Designing a nanobody against a DUF739 domain-containing protein

The starting design is a nanobody that sits against a mostly helical surface of a DUF739 domain-containing protein from Eubacteriales. Nothing here was assayed: the structures and all effects on binding are a model's predictions.

Target sequence: MNKQLLQSYIVKYDGNQKNLAEALGISLSRLNAKMNCYGGAEFTQSEMAFIKARYGLGDEEFNQIFFANLVS

Starting nanobody, numbered sequentially along its chain: QVQLQESGGGLVQAGGSLRLSCAASGTIGRILMMGWYRQAPGKERELVASIERLGRILYADSVKGRFTISRDNAKNTVYLQMNSLKPEDTAVYYCAVFSRDDDDDDGISVYWGQGTQVTVSS

Folding the sequences together gives this model.
Amino acid sequence: MNKQLLQSYIVKYDGNQKNLAEALGISLSRLNAKMNCYGGAEFTQSEMAFIKARYGLGDEEFNQIFFANLVS
Amino acid sequence: QVQLQESGGGLVQAGGSLRLSCAASGTIGRILMMGWYRQAPGKERELVASIERLGRILYADSVKGRFTISRDNAKNTVYLQMNSLKPEDTAVYYCAVFSRDDDDDDGISVYWGQGTQVTVSS
């Protein structure tokens, strides 16, 4: 996951991580853990699809955020 | 288990209107977003419009000003009013529902309708 790129979209469309966390129905602390991979925290495929829809991402933008150069 | 029932598709002349409906039923958790996608032959499925639990609405640029998404929370139903239809709007339209279904689940479930054909003749 490209954290810097995701953060740029968060700032652009939500202004801050708190608003994205509220939209996802999780705590800001939980979102931050996923953003930073603390304790192995990761976004699920369904959460990634939600973010894709929320920000209107195309497939290329989506892959650059979540699957850049690494097919993981 | 969640089931989505789509209706309202069909054949219409250019400039005409259709209204799609999608009713979600079953064991639905907390709905976070409902939306409409479409897929024309030989093209990828694309987002048409979405409406989030808190009221945020997004439209694809190609449908802005012509399509209106709305919902009825009491019925768990999302609608797509499609006006000023063009032949390029021809596609299979899919309803999608994003929900947090299980309190021990760290993610969101996505449910898809079976699709309804919209055909716009010139």
């Amino acid at each position: 996951m490209n954290k810097q790129l995701l953060q740029s979209y968060i700032v652009k469309y939500d202004g801050n991580q708190k608003n994205l966390a509220e939209a996802l129905g999780i705590s800001l602390s939980r979102l931050n853990a996923k953003m930073n991979c603390y304790g192995g925290a990761e976004f699920t495929q369904s959460e990634m699809a939600f973010i894709k829809a929320r920000y209107g991402l195309g497939d290329e933008e989506f892959n650059q955020i979540f699957f850049a150069n690494l097919v993981s | 288990q969640v089931q989505l029932q789509e209706s309202g598709g069909g054949l219409v002349q250019a400039g005409g209107s259709l209204r799609l409906s999608c009713a979600a039923s079953g064991t639905i958790g907390r709905i976070l977003m409902m939306g409409w996608y479409r897929q024309a032959p030989g093209k990828e499925r694309e987002l048409v419009a979405s409406i989030e639990r808190l009221g945020r609405i997004l439209y694809a640029d190609s449908v802005k000003g012509r399509f209106t998404i709305s919902r009825d929370n009491a019925k768990n139903t999302v609608y797509l009013q499609m006006n000023s239809l063009k032949p390029e709007d021809t596609a299979v339209y899919y309803c999608a529902v994003f929900s947090r279904d299980d309190d021990d689940d760290d993610g969101i479930s996505v449910y898809w309708g079976q699709g309804t054909q919209v055909t716009v003749s010139s």

Binder M33 and F98 cover a patch formed by target A49, F50 and A53. In CDR2, E52 and R56 form salt bridges with target R54 and D14, respectively. In CDR3, I108 rests against target S46, and D106 pairs with target R30 and K34. All mutations are in the binder, and each mutant is built on and compared with the reference, the best design so far.

1. What does F98H do to the CDR3 ring that lies against target A49 and F50? Result: The mutant ranks lower. Histidine keeps both contacts and new polar contacts appear elsewhere, but its more polar ring probably suits this nonpolar patch less well.

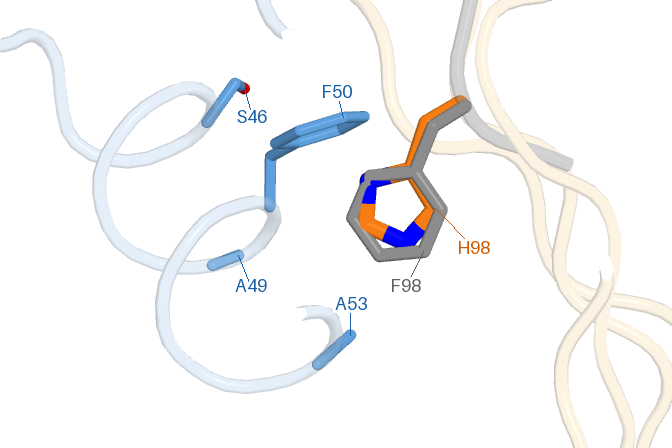
F98H is shown with the old side chain gray, the new one orange, and target S46, A49, F50 and A53 blue. The close-ups each come from a single predicted structure, whose polar contacts are dashed; the text goes by what most predictions agree on, which may be fewer bonds.

2. What follows when E52Y replaces the salt bridge partner of target R54, and V110Q alters a CDR3 contact with target S46? Result: The pair is predicted to be damaging. Y52 hydrogen bonds to target R54 and touches A23 and F50, while Q110 only grazes the target. The salt bridge and binder M33's packing both disappear, and either loss could contribute.

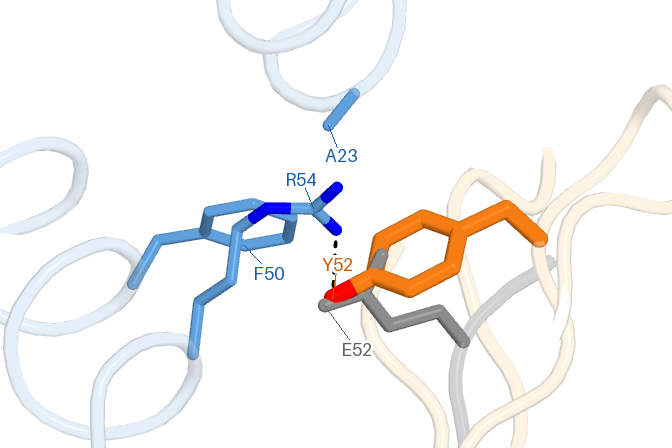
E52Y is shown beside target A23, F50 and R54.

3. How do L32K and R56K fare, given that CDR1's L32 touches target L24, and R56 bonds to target D14 and the R54 backbone? Result: The mutant ranks lower. The model cannot place it reliably, so contacts offer no explanation.

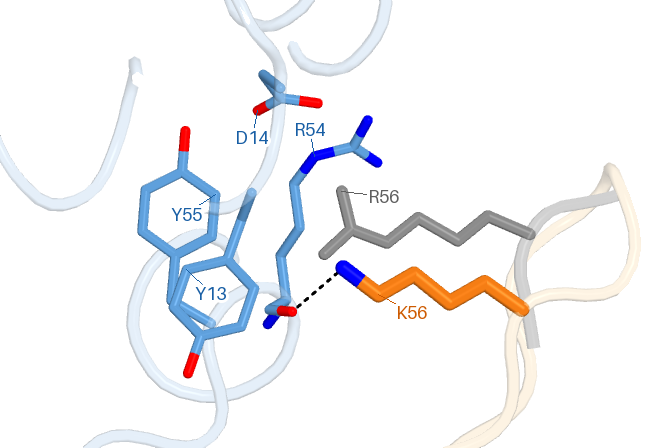
R56K appears with target Y13, D14, R54 and Y55.

4. What comes of L58N, at a CDR2 residue that skims target A53, R54 and G56, together with I108L, at one touching target L24, S46 and E47? Result: The mutant ranks far higher and becomes the reference, carrying both mutations forward. N58 hydrogen bonds to the backbone of target A53 and R54. L108 keeps the backbone hydrogen bond to target S46 and trades target L24 for F50. Both the new amide bonds and the shifted packing may help, but neither mutation is tested alone.

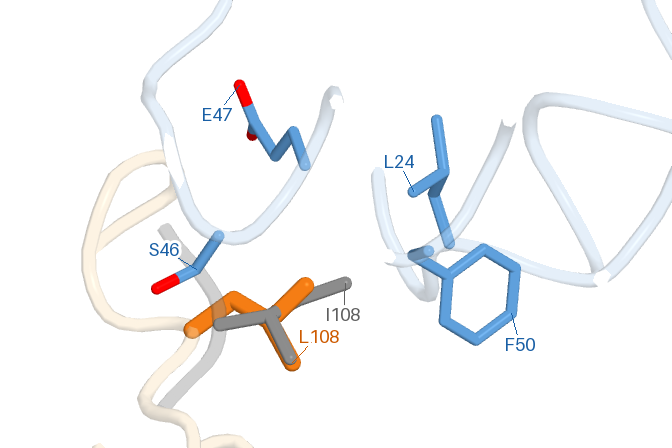
I108L is drawn among target L24, S46, E47 and F50.

5. What happens with M33R, in CDR1, where methionine lies against target F50, A53 and R54? Result: It is predicted to be strongly damaging. Arginine retains the first two contacts, and binder N58 loses its bond to target A53. A positive charge is probably ill suited to a nonpolar patch beside target R54.

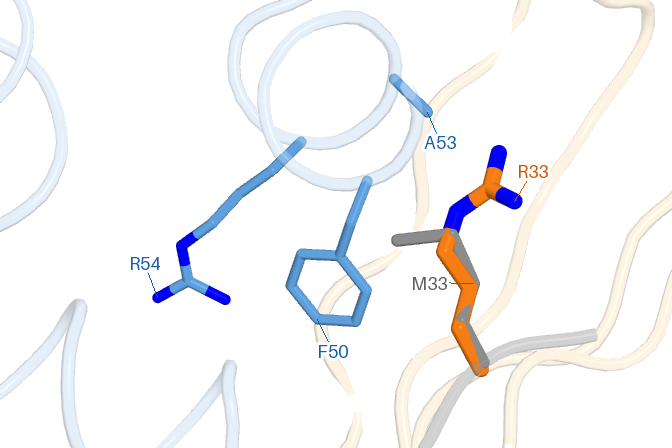
M33R is shown with target F50, A53 and R54.

6. How does R100N affect the design, when this CDR3 arginine hydrogen bonds to the backbone of target L24? Result: It is predicted to be tolerated, and the reference stands. Asparagine bonds to the backbone of target G25 instead, suggesting that this loop contact needs no positive charge.

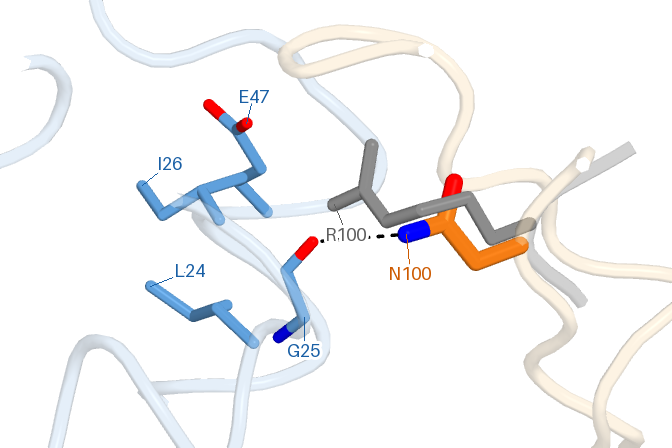
R100N appears near target L24, G25, I26 and E47.

7. What if M33R, at the contact with target F50, A53 and R54, comes with D105E, at a CDR3 contact with target I26 and R30? Result: The mutant ranks far lower. E105 adds hydrogen bonds to target S27, but R33 holds only target F50. Since M33R alone fares similarly, it is the likely cause.

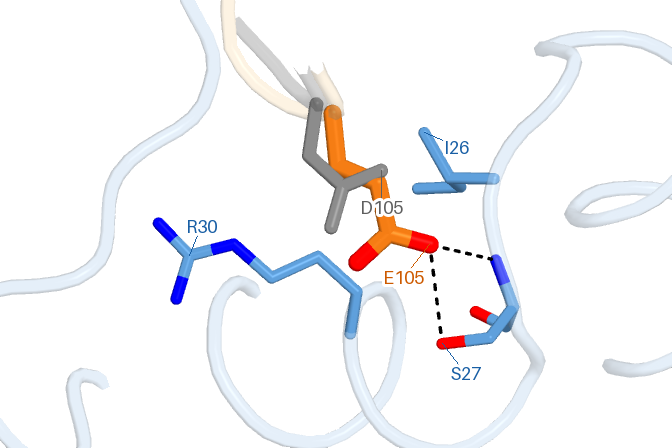
D105E is drawn with target I26, S27 and R30.

8. What do two aromatic mutations do, E52W at the salt bridge to target R54 and D105F beside target I26 and R30? Result: Together they are predicted to be severely damaging. W52 covers target F50, A53 and R54, binder M33 loses those same contacts, and F105 hardly reaches the target. As with Y52, a large ring seems to displace the methionine while sacrificing the salt bridge.

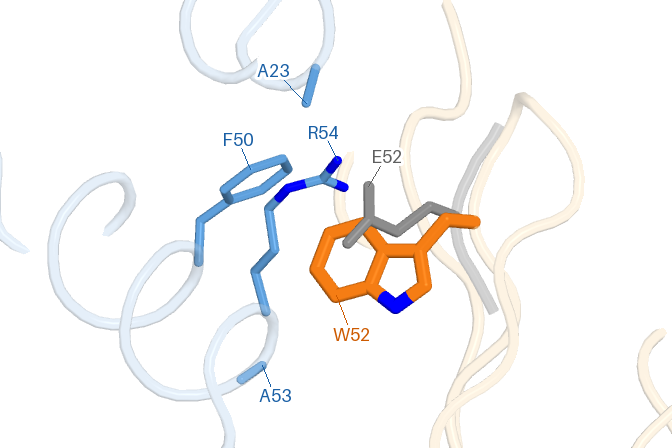
E52W is shown among target A23, F50, A53 and R54.

9. How does M33W change matters at methionine's contact with target F50, A53 and R54? Result: This mutant ranks far lower. Tryptophan touches target F50 and A53 but misses R54. Hydrophobicity alone seems insufficient, and methionine's slim, flexible shape may be what fits.

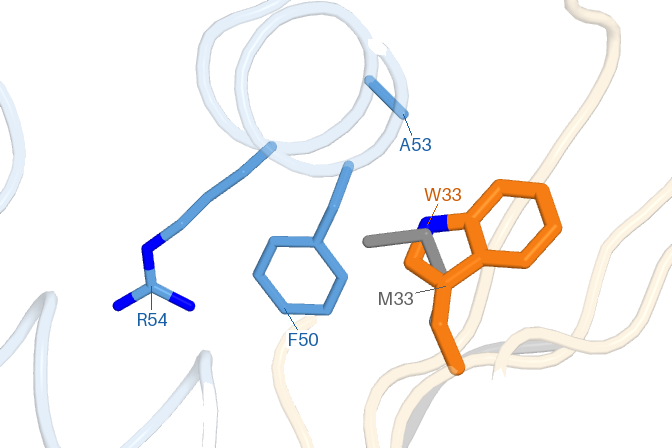
M33W appears beside target F50, A53 and R54.

10. What is the effect of E52K, reversing the charge paired with target R54, plus S109N, at a CDR3 residue that brushes target S46? Result: The combination is predicted to be highly damaging, and no dependable binding position emerges. Repulsion between K52 and target R54 is plausible, though S109N may contribute.

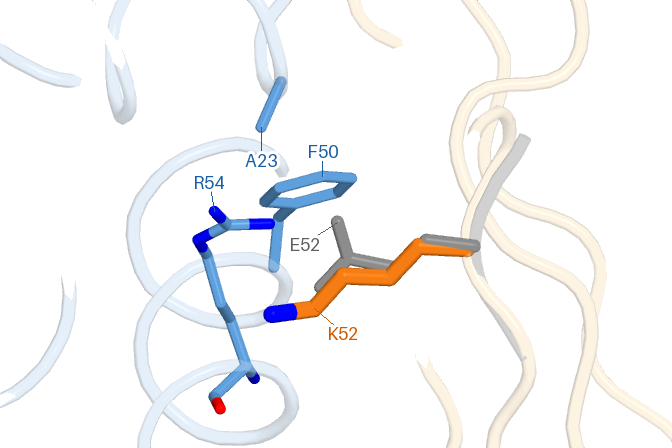
E52K is overlaid on the reference's pose, with target A23, F50 and R54.

11. What does N58D do where asparagine hydrogen bonds to the backbone of target A53 and R54? Result: The mutant ranks lower. Both bonds vanish, probably because aspartate, though similar in shape, cannot donate hydrogens to backbone carbonyls.

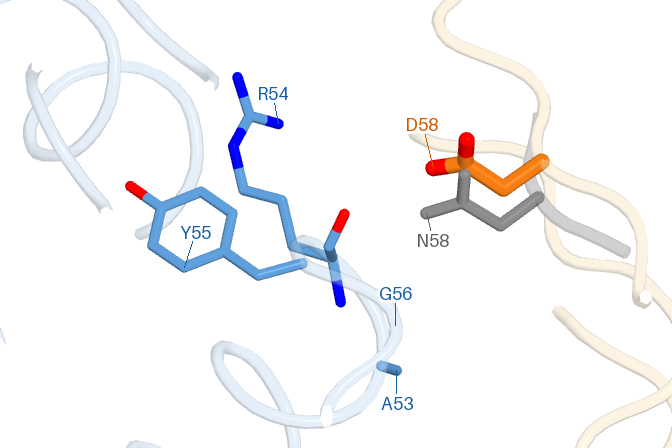
N58D is drawn near target A53, R54, Y55 and G56.

12. Does R53K matter, at a CDR2 position in faint contact with target E22? Result: It ranks about level and is not kept. Lysine finds no lasting partner, so this position appears to contribute little.

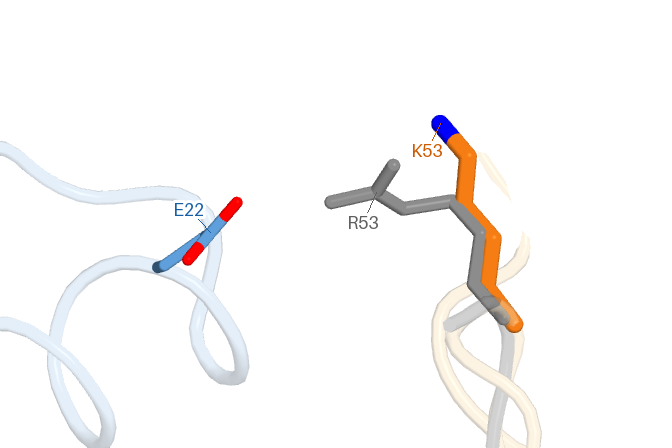
R53K is shown with target E22.

13. What happens when F98K puts lysine in place of the ring on target A49 and F50? Result: The mutation is predicted to be very damaging. The complex cannot be modelled with confidence, but burying a charge against nonpolar residues would be expected to cost binding.

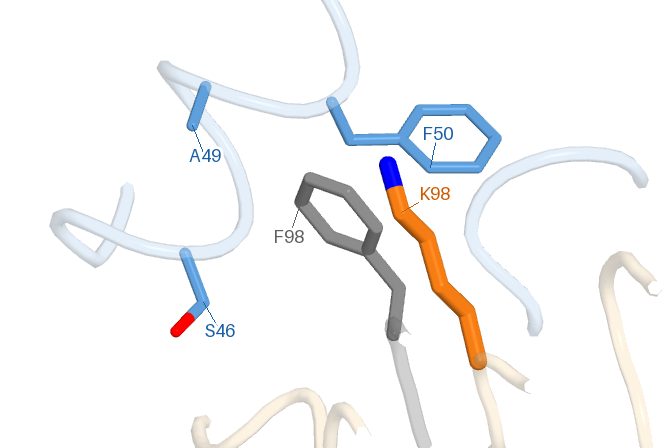
F98K appears with target S46, A49 and F50.

14. How does R30I fare in the binder's CDR1, where arginine only just reaches target G25? Result: It is predicted to be tolerated, leaving the reference unchanged. Isoleucine makes no consistent contact, as might be expected at the interface's edge.

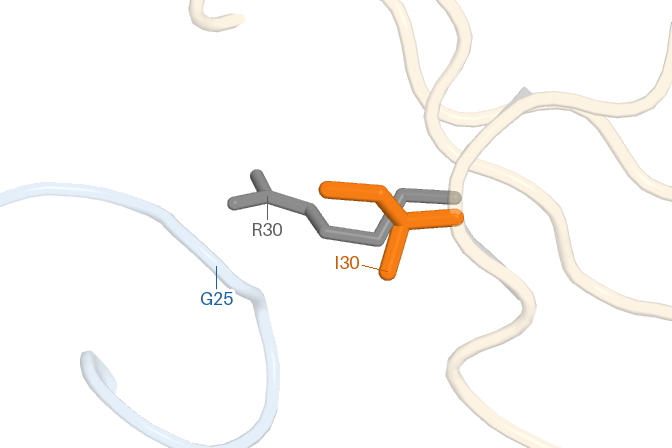
Binder R30I is drawn beside target G25.

15. What if F98V shrinks the residue on target A49 and F50, while D106G removes the side chain that pairs with target R30 and K34 and touches T44? Result: The mutant ranks far lower. V98 scarcely reaches target F50, both salt bridges go, and binder M33, D105 and V110 each lose packing. Either mutation could account for the drop.

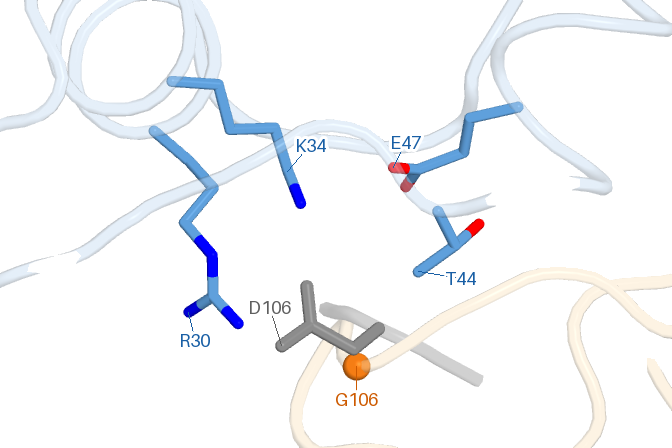
D106G is shown among target R30, K34, T44 and E47.

16. What follows from M33Y and F98Q, whose original residues together cover target A49, F50, A53 and R54? Result: The pair is predicted to be strongly damaging, with no trustworthy placement on the target. Added bulk at binder position 33 and polarity at 98 are both possible causes.

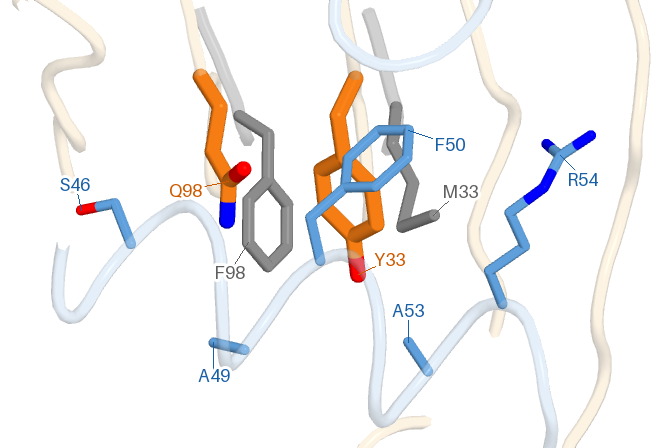
M33Y and F98Q appear with target S46, A49, F50, A53 and R54.

17. How do L54Y, at a CDR2 contact with target E22, and F98M, over target A49 and F50, work together? Result: The mutant ranks about the same and is not carried forward. Both new residues keep those contacts, suggesting that a sizeable nonpolar chain can stand in for the ring, at least alongside L54Y.

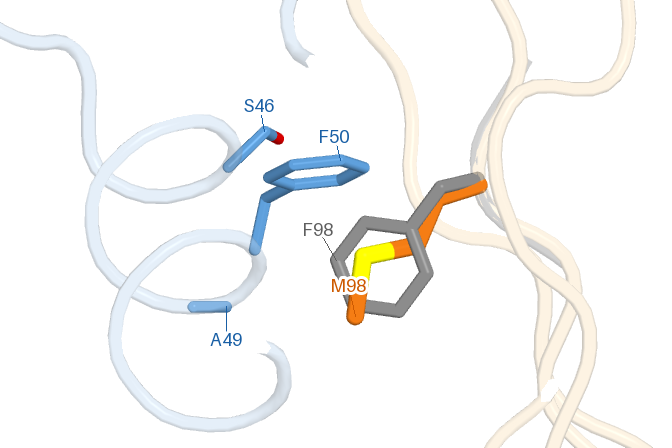
F98M is drawn with target S46, A49 and F50.

18. What does V110L do where valine rests on target S46? Result: It is predicted to be advantageous, and the mutant becomes the reference. Leucine makes only glancing contact with target S46 and A49, so the contacts do not explain the gain.

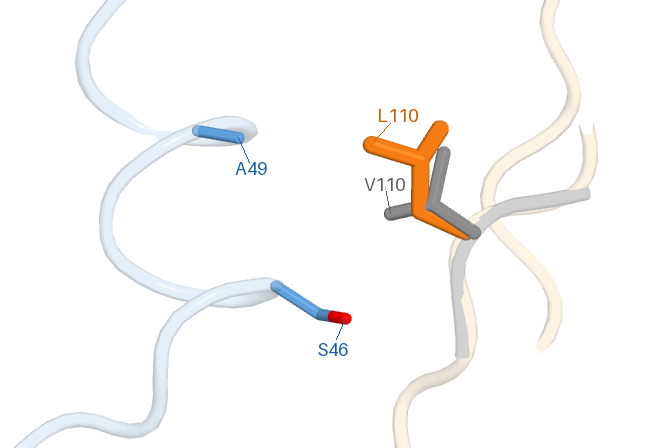
V110L is shown beside target S46 and A49.

The best design overall carries L58N, I108L and V110L. It ranks far higher than the start, and its interface is predicted with confidence.

Final sequence: QVQLQESGGGLVQAGGSLRLSCAASGTIGRILMMGWYRQAPGKERELVASIERLGRINYADSVKGRFTISRDNAKNTVYLQMNSLKPEDTAVYYCAVFSRDDDDDDGLSLYWGQGTQVTVSS

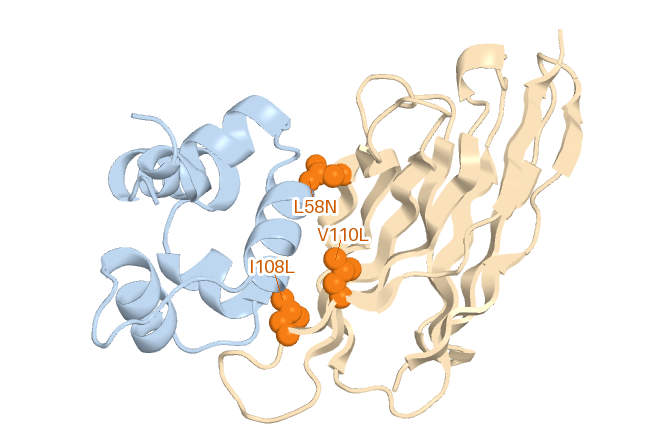
The whole final complex shows the target in pale blue and the binder in pale orange, with the L58N, I108L and V110L side chains as orange spheres.

The predictions favor a binder that covers target A49, F50 and A53 with well-fitted nonpolar side chains: methionine at 33, phenylalanine or perhaps methionine at 98, and leucine at 108. Leucine is also preferred nearby at 110. Around this core, they favor N58 as a hydrogen bond donor to the target backbone. They also favor keeping E52, R56 and D106 opposite target R54, D14 and the R30/K34 pair, respectively, although these were changed only in double mutants. Binder positions 30, 53 and 100 appear more forgiving. The changes to avoid are charge or bulky rings at 33, polar or charged residues at 98 and an acid at 58, and probably also a small residue at 98 or a ring or positive charge at 52.